Antibody substitutions against a putative quinol monooxygenase

The starting design is an antibody Fv that sits against helices and a strand of its target, a putative quinol monooxygenase from Alphaproteobacteria. All structures and binding outcomes here are computed predictions, not laboratory measurements.

Target: MPGTGGAWGRIRKHLTGRAMSDGEAKKIGLVAILTARAGSAAALKDALAAIIPGVRTEPGCLRYDMNVDVEDEHRVVMLEEWSSEAALEAHAQAPAFRSLAARFNELLEVVPVLMRLRLVTMP

Starting design: VH: QVQLKQSGPGLVAPSQSLSITCTVSGFDLFMIRVSWVRQPPGKGLEWLGVILNNYNAKYNSALKSRLTISKDNSKSQVFLKMNSLQSEDTARYYCASRYMFSVRKQYWGQGTSVTVSA VL: DVLMTQSPLSLPVSLGDQASISCRSSQSLDDSDPDNQLEWYLQKPGQSPKLLIYKASKRTSGVPNRFSGSGSGTDFTLKISRVEAEDLGVYYCFQGYSRPSTFGGGTKLEIK

Modelled complex:
Amino acid sequence: MPGTGGAWGRIRKHLTGRAMSDGEAKKIGLVAILTARAGSAAALKDALAAIIPGVRTEPGCLRYDMNVDVEDEHRVVMLEEWSSEAALEAHAQAPAFRSLAARFNELLEVVPVLMRLRLVTMP
Amino acid sequence: QVQLKQSGPGLVAPSQSLSITCTVSGFDLFMIRVSWVRQPPGKGLEWLGVILNNYNAKYNSALKSRLTISKDNSKSQVFLKMNSLQSEDTARYYCASRYMFSVRKQYWGQGTSVTVSA
Amino acid sequence: DVLMTQSPLSLPVSLGDQASISCRSSQSLDDSDPDNQLEWYLQKPGQSPKLLIYKASKRTSGVPNRFSGSGSGTDFTLKISRVEAEDLGVYYCFQGYSRPSTFGGGTKLEIK
Repeated sequence: MPGTGGAWGRIRKHLTGRAMSDGEAKKIGLVAILTARAGSAAALKDALAAIIPGVRTEPGCLRYDMNVDVEDEHRVVMLEEWSSEAALEAHAQAPAFRSLAARFNELLEVVPVLMRLRLVTMP
Repeated sequence: QVQLKQSGPGLVAPSQSLSITCTVSGFDLFMIRVSWVRQPPGKGLEWLGVILNNYNAKYNSALKSRLTISKDNSKSQVFLKMNSLQSEDTARYYCASRYMFSVRKQYWGQGTSVTVSA
Repeated sequence: DVLMTQSPLSLPVSLGDQASISCRSSQSLDDSDPDNQLEWYLQKPGQSPKLLIYKASKRTSGVPNRFSGSGSGTDFTLKISRVEAEDLGVYYCFQGYSRPSTFGGGTKLEIK
């Protein structure tokens, strides 16, 4: 179960050892950089704000945070974490993301820049 | 669902350039990687290169000086250009896509047969 | 570049036989993400290649369980427990771990 170190981590649901036969899924970090067209920064932020609550309820969504570059209000940065590759793939196919993506030509100066991240484990 | 349709010439004179277009439908181009692969007659598959979401391309080291892969997201098109063709470049050329985050969903174009006449 | 060496180059079988195909990489594929990068493809005559196995051992949808992939590091194997006519064709291993990516030389599975 993901979710380290929170008061909310005591969910009574638990995994059995027999159900773990496919190996452990690795968490996936994602950075998405969305650069709004001139005059569209507010509209982009509104479109993201509209889907964020729904996206946060999607299975495997661990983090889905909108950030804005303090030096450029048109550069919106999504900081995301997903419990598995499958969860991220399902998100990419889900209505919430697809409804936003349908507006990218309208809202964005360039296509999104996506970076898939791997956690570097430190001793 | 997702389809990759290829277009381009089938016959190329030696030392000329090859251009092949791969048109992607059924998915947002920014969410996929598009690779190019060729297969000379009677021989195995050779990976040529890939174009990523951020327009960066990576190439087969032996062919890198002659290859350019580019894309136009607004037209859902990916382009392969290869310069200075010789007879050993005769092959069937494929484009293939996969989701940027998952390798298991792949889609292949029909292939473009390219012959370099000596 | 990572070289991928397959053996055998040709594998004649009778239907119902077990088949085993080897793939060796010039560098370990376990480095930073052992869950991905080694794949097996089947190309039937006149068709585009099709992905059978990803992450060394995981079957794609619709691939029968008589296909199994195994291995790690530099040594990988594809096994077919009972060959059927639809399994004939050329098998390729592929690594995408290092850029540039590379295919193995192919193994032709054919009737004796």

Numbering runs sequentially along each chain. Heavy-chain Phe30 lies against target Phe97, Phe104, Pro112 and Leu114, while heavy-chain Phe101 meets target Leu30, Leu88, Leu114 and Arg116. Salt bridges join heavy-chain Arg104 and Lys105 to target Glu89, and light-chain Lys55 to target Glu85. Each variant is made from, and compared with, the running best, initially this design.

Problem: What follows from changing heavy-chain phenylalanine 30 to proline?

Solution: The substitution is predicted to be deleterious. No reliable pose emerges, but losing the aromatic ring probably leaves the hydrophobic patch around target Phe104 poorly covered.

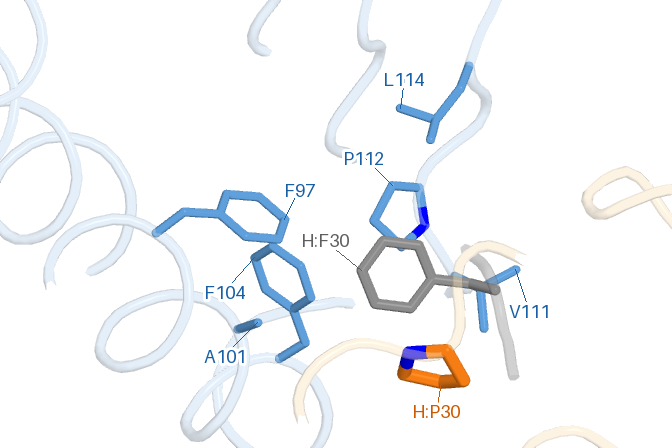
Heavy-chain phenylalanine 30 (gray) to proline (orange), overlaid on the earlier pose beside target Phe97, Phe104 and Leu114 (blue). Throughout, dashed lines are the polar contacts of just the one model drawn; only those that persist from model to model count as bonds in the text.

Problem: What about heavy-chain phenylalanine 30 to threonine with asparagine 53 to leucine?

Solution: This pair is predicted to be deleterious, and its pose is uncertain. It removes both the ring and the amide that hydrogen-bonds to the backbone of target Pro112; either loss could matter.

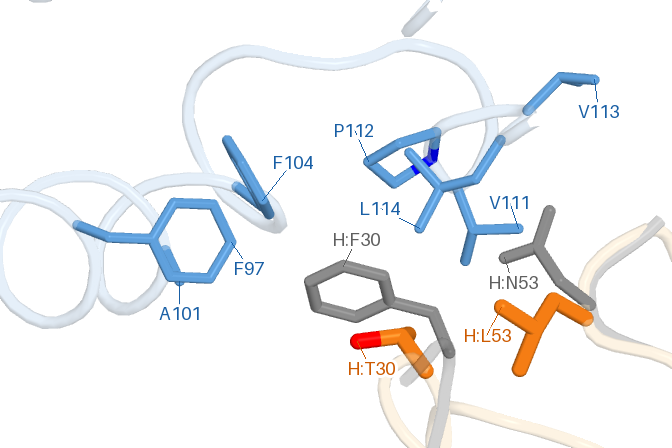
Heavy-chain Thr30 and Leu53, overlaid on the earlier pose near target Phe104 and Pro112.

Problem: How does heavy-chain lysine 105 to asparagine fare with light-chain proline 100 to isoleucine?

Solution: A deleterious effect is predicted, with no dependable pose. Uncharged asparagine cannot keep the salt bridge to target Glu89. The proline has no stable target contact, but replacing it could alter its loop.

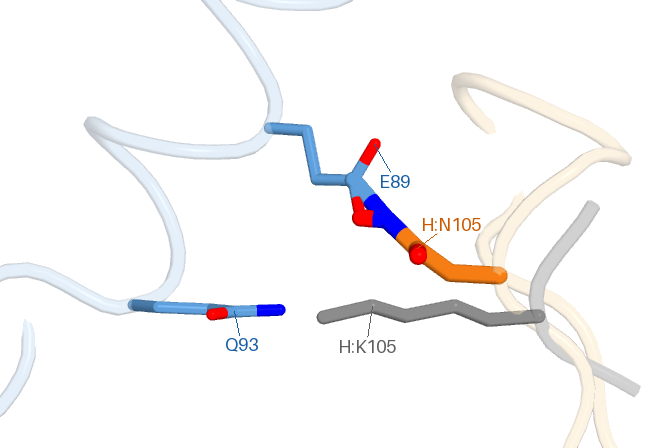
Heavy-chain lysine 105 to asparagine, with target Glu89 and Gln93.

Problem: What does heavy-chain phenylalanine 27 to tryptophan do alongside light-chain aspartate 33 to glycine?

Solution: The pair is predicted to be neutral and is not kept. Originally the phenylalanine touches target Gln93 and the aspartate has no lasting contact. The new pose is too uncertain to explain the result.

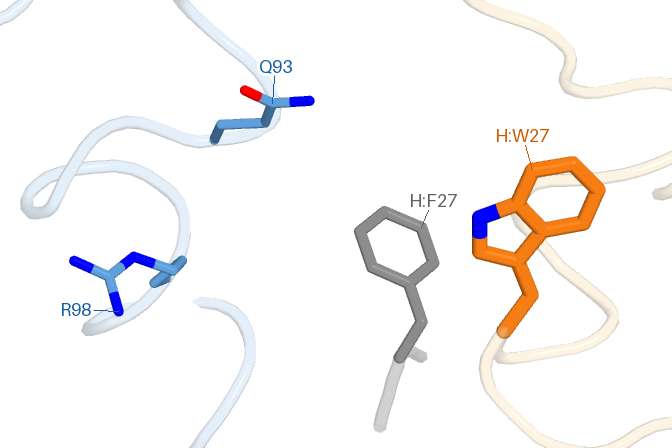
Heavy-chain phenylalanine 27 to tryptophan, with target Gln93 and Arg98.

Problem: What about heavy-chain tyrosine 55 to methionine with light-chain aspartate 35 to glutamate?

Solution: The prediction is neutral, so the running best stands. Methionine gives up tyrosine's contact with target Val111, and glutamate only grazes target Lys26. Heavy-chain Asn53 also loses its hydrogen bond, suggesting that this bond is dispensable.

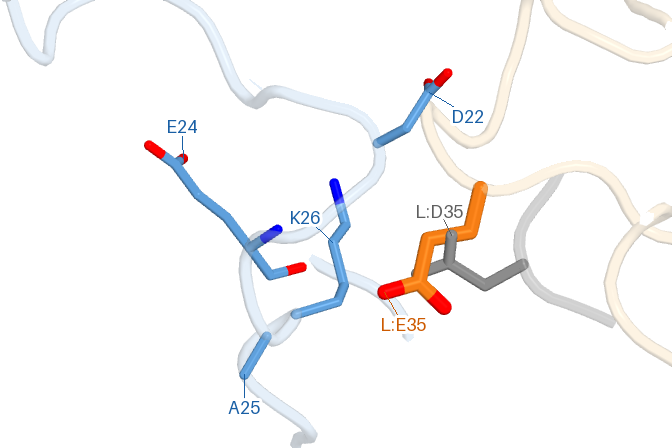
Light-chain aspartate 35 to glutamate, with target Asp22 and Lys26.

Problem: How does heavy-chain serine 102 to glutamate fare?

Solution: It is predicted to be deleterious. Serine rests against target Glu85, with Glu89 nearby, so a longer, negative side chain probably meets repulsion or crowding. No reliable pose confirms this.

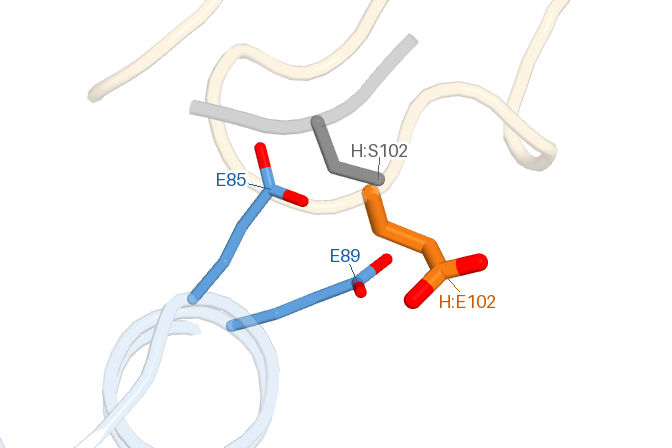
Heavy-chain Glu102, overlaid on the earlier pose near target Glu85 and Glu89.

Problem: What does light-chain serine 32 to phenylalanine do?

Solution: Predicted to be neutral, this variant is set aside. The position loses contact with target Arg118 and the pose shifts, with heavy-chain Phe30 trading target Phe97 for Val111.

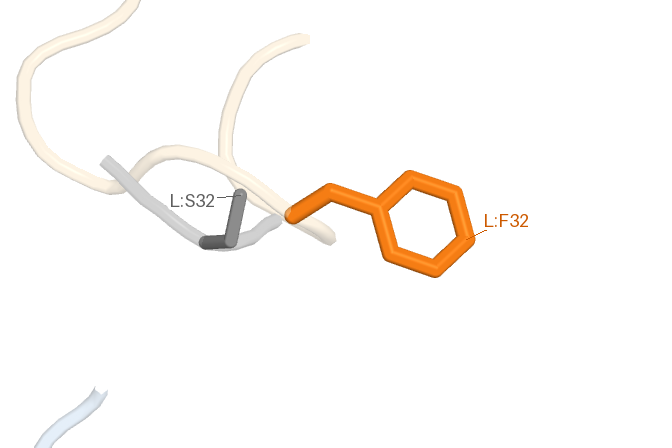
Light-chain serine 32 to phenylalanine, with the old binder overlaid on the new pose.

Problem: What follows from heavy-chain asparagine 53 to tryptophan?

Solution: The predicted effect is deleterious, and the pose is unresolved. Since losing the bond to target Pro112 is tolerated in an earlier variant, tryptophan's bulk beside the target strand is the likelier cause.

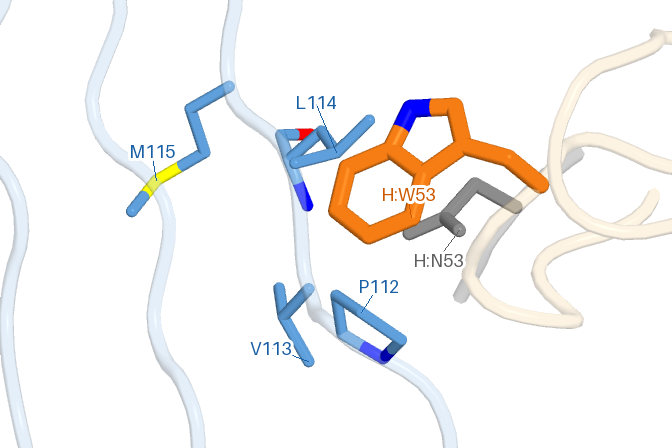
Heavy-chain Trp53, overlaid on the earlier pose near target Pro112 through Met115.

Problem: What about heavy-chain asparagine 53 to phenylalanine with phenylalanine 101 to methionine?

Solution: Together they are predicted to be deleterious, without a trustworthy pose. A ring may crowd target Pro112, while flexible methionine may fit less well among the target's leucines. The effects cannot be separated.

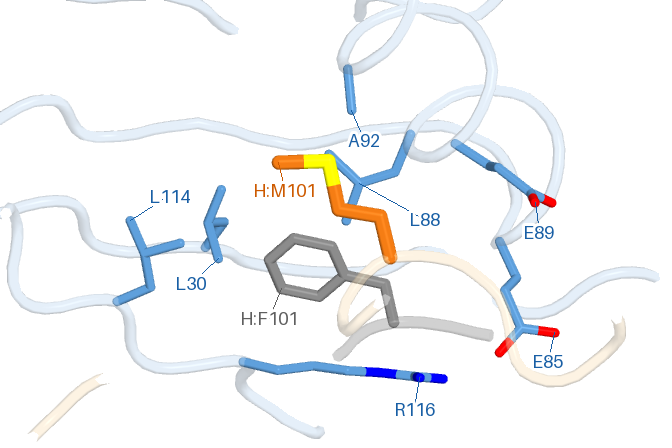
Heavy-chain Met101, overlaid on the earlier pose near target Leu30, Leu88 and Leu114.

Problem: How does heavy-chain phenylalanine 30 to glycine fare with asparagine 53 to proline?

Solution: The variant is predicted to be deleterious and cannot be placed reliably. Both side chains that meet target Pro112 are replaced, and glycine and proline may also change the loops' shapes.

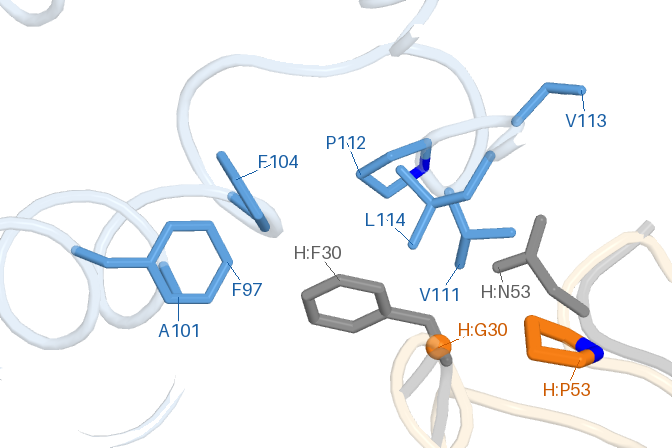
Heavy-chain Gly30 and Pro53, overlaid on the earlier pose near target Phe104 and Pro112.

Problem: What does heavy-chain phenylalanine 101 to arginine do alongside light-chain lysine 55 to arginine?

Solution: The prediction is deleterious. Positive charge plausibly suits target Leu88 and Arg116 poorly, whereas light-chain Arg55 could still pair with target Glu85. With two substitutions and no settled pose, this remains inference.

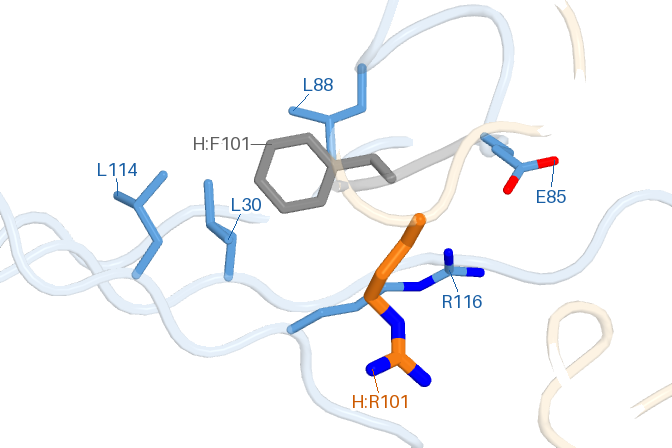
Heavy-chain Arg101, overlaid on the earlier pose near target Leu88 and Arg116.

Problem: What about heavy-chain aspartate 28 to phenylalanine with light-chain serine 32 to phenylalanine?

Solution: The pair is predicted to be strongly beneficial, and both enter the running best. Where aspartate only brushes target Ala101, heavy-chain Phe28 lies against target Arg98, Ala101 and Ala102, whose methyl and methylene groups suit a ring. Light-chain Phe32 scarcely reaches target Arg118 and is neutral alone, so heavy-chain Phe28 probably drives the gain.

Elsewhere, heavy-chain Met100 gains contact with target Met115, and the backbone of heavy-chain Val103 hydrogen-bonds to target Glu85. Heavy-chain Phe101 trades target Leu30 for Glu89, and heavy-chain Asn53 loses its bond.

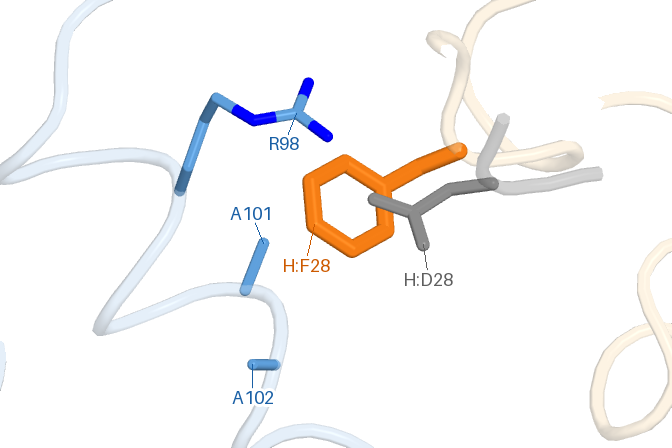
Heavy-chain aspartate 28 to phenylalanine, with target Arg98, Ala101 and Ala102.

Problem: How does heavy-chain phenylalanine 101 to tyrosine fare with valine 103 to serine?

Solution: This variant is predicted to be deleterious. Serine adds a hydrogen bond to target Glu85, and heavy-chain Lys105 gains a salt bridge to target Glu89. Tyrosine keeps the backbone bond to target Arg116 but loses the packing against it, which may outweigh those gains.

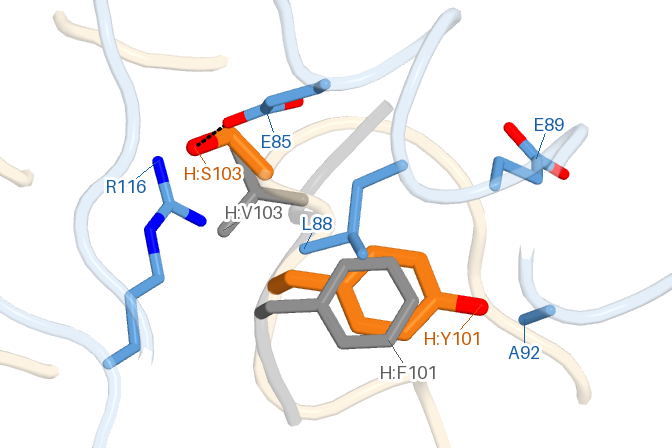
Heavy-chain Tyr101 and Ser103, with target Glu85, Leu88 and Arg116.

Problem: What follows from heavy-chain tyrosine 99 to aspartate with phenylalanine 101 to aspartate?

Solution: A strongly deleterious effect is predicted, with no reliable pose. Both original rings touch target Glu89, and the tyrosine also meets target Ala92 and hydrogen-bonds to Gln93. Two aspartates probably replace that packing with charge repulsion.

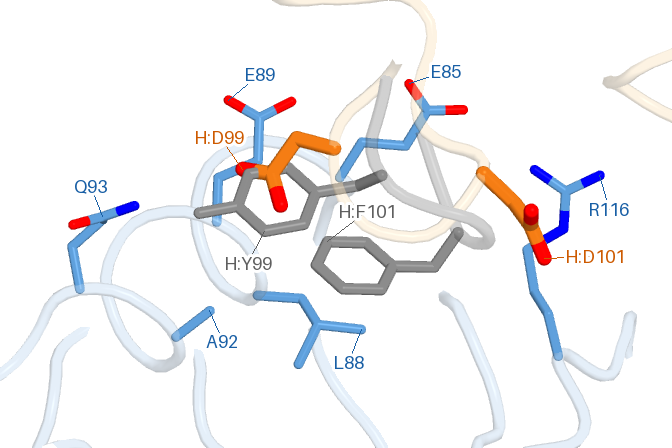
Heavy-chain Asp99 and Asp101, overlaid on the earlier pose near target Glu89 and Gln93.

Problem: What does heavy-chain leucine 52 to arginine do?

Solution: It is predicted to be beneficial and joins the running best. Neither side chain touches the target steadily, so the effect seems indirect, perhaps through loop positioning. Heavy-chain Asn53 regains its bond to target Pro112, while heavy-chain Asn54 and Phe30 pick up target Val113 and Val111, respectively. Heavy-chain Met100 loses target Met115.

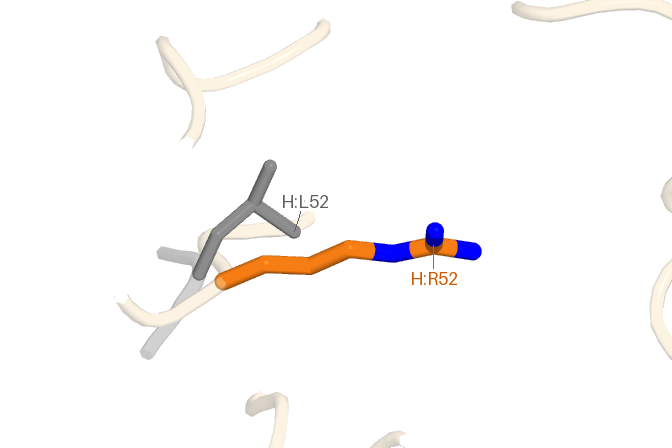
Heavy-chain leucine 52 to arginine, with no target residue close enough to draw.

Problem: How does heavy-chain phenylalanine 101 to tyrosine fare alone?

Solution: The substitution is predicted to be strongly deleterious. Tyrosine still touches target Leu88 and Arg116 and adds a backbone bond to the latter, but loses Glu89. Heavy-chain Val103 also loses its bond to target Glu85. Accommodating the hydroxyl may displace the ring and its loop.

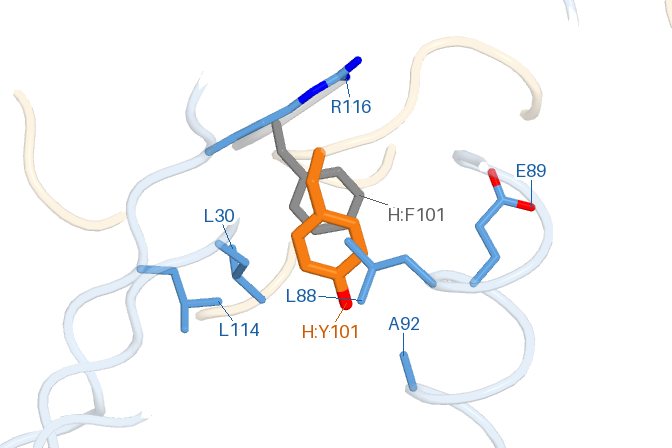
Heavy-chain phenylalanine 101 to tyrosine, with target Leu88, Glu89 and Arg116.

Problem: What about heavy-chain methionine 31 to glutamate?

Solution: The predicted outcome is strongly deleterious. Methionine nestles against target Ala92, Phe97 and Leu114, whereas glutamate forms a salt bridge with target Arg98. Heavy-chain Tyr99 and Phe101 also lose packing against target Glu89. The bridge and new contacts elsewhere apparently cannot repay the lost hydrophobic fit.

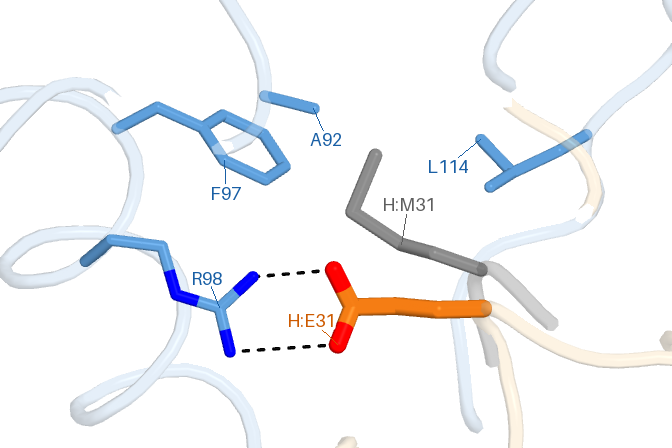
Heavy-chain methionine 31 to glutamate, with target Ala92, Phe97, Arg98 and Leu114.

The overall best carries heavy-chain aspartate 28 to phenylalanine, heavy-chain leucine 52 to arginine and light-chain serine 32 to phenylalanine. It is predicted to bind far better than the starting design.

Final design: VH: QVQLKQSGPGLVAPSQSLSITCTVSGFFLFMIRVSWVRQPPGKGLEWLGVIRNNYNAKYNSALKSRLTISKDNSKSQVFLKMNSLQSEDTARYYCASRYMFSVRKQYWGQGTSVTVSA VL: DVLMTQSPLSLPVSLGDQASISCRSSQSLDDFDPDNQLEWYLQKPGQSPKLLIYKASKRTSGVPNRFSGSGSGTDFTLKISRVEAEDLGVYYCFQGYSRPSTFGGGTKLEIK

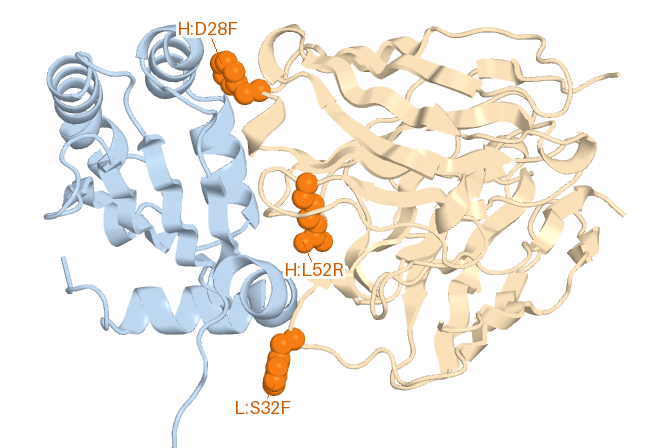
The final complex, with the target pale blue, the binder pale orange and substituted side chains as orange spheres.

Against this target, the predictions favor hydrophobic heavy-chain side chains: Phe28 on the helix around target Ala101, Phe30 near target Phe104 and Leu114, Met31 against target Phe97, and Phe101 against target Leu88 and Arg116. Around target Glu85 and Glu89, they favor hydrogen-bond donors and positive charge, supplied by heavy-chain Ser102, Arg104 and the Val103 backbone, plus light-chain Lys55. Heavy-chain Tyr99 adds packing nearby, while heavy-chain Asn53 and Asn54 bond to the target's backbone, perhaps helped by heavy-chain Arg52.

The predictions disfavor shrinking heavy-chain Phe30, replacing heavy-chain Phe101 even with tyrosine, adding bulk at heavy-chain position 53, and placing acidic side chains on the hydrophobic patch or beside target Glu85 and Glu89.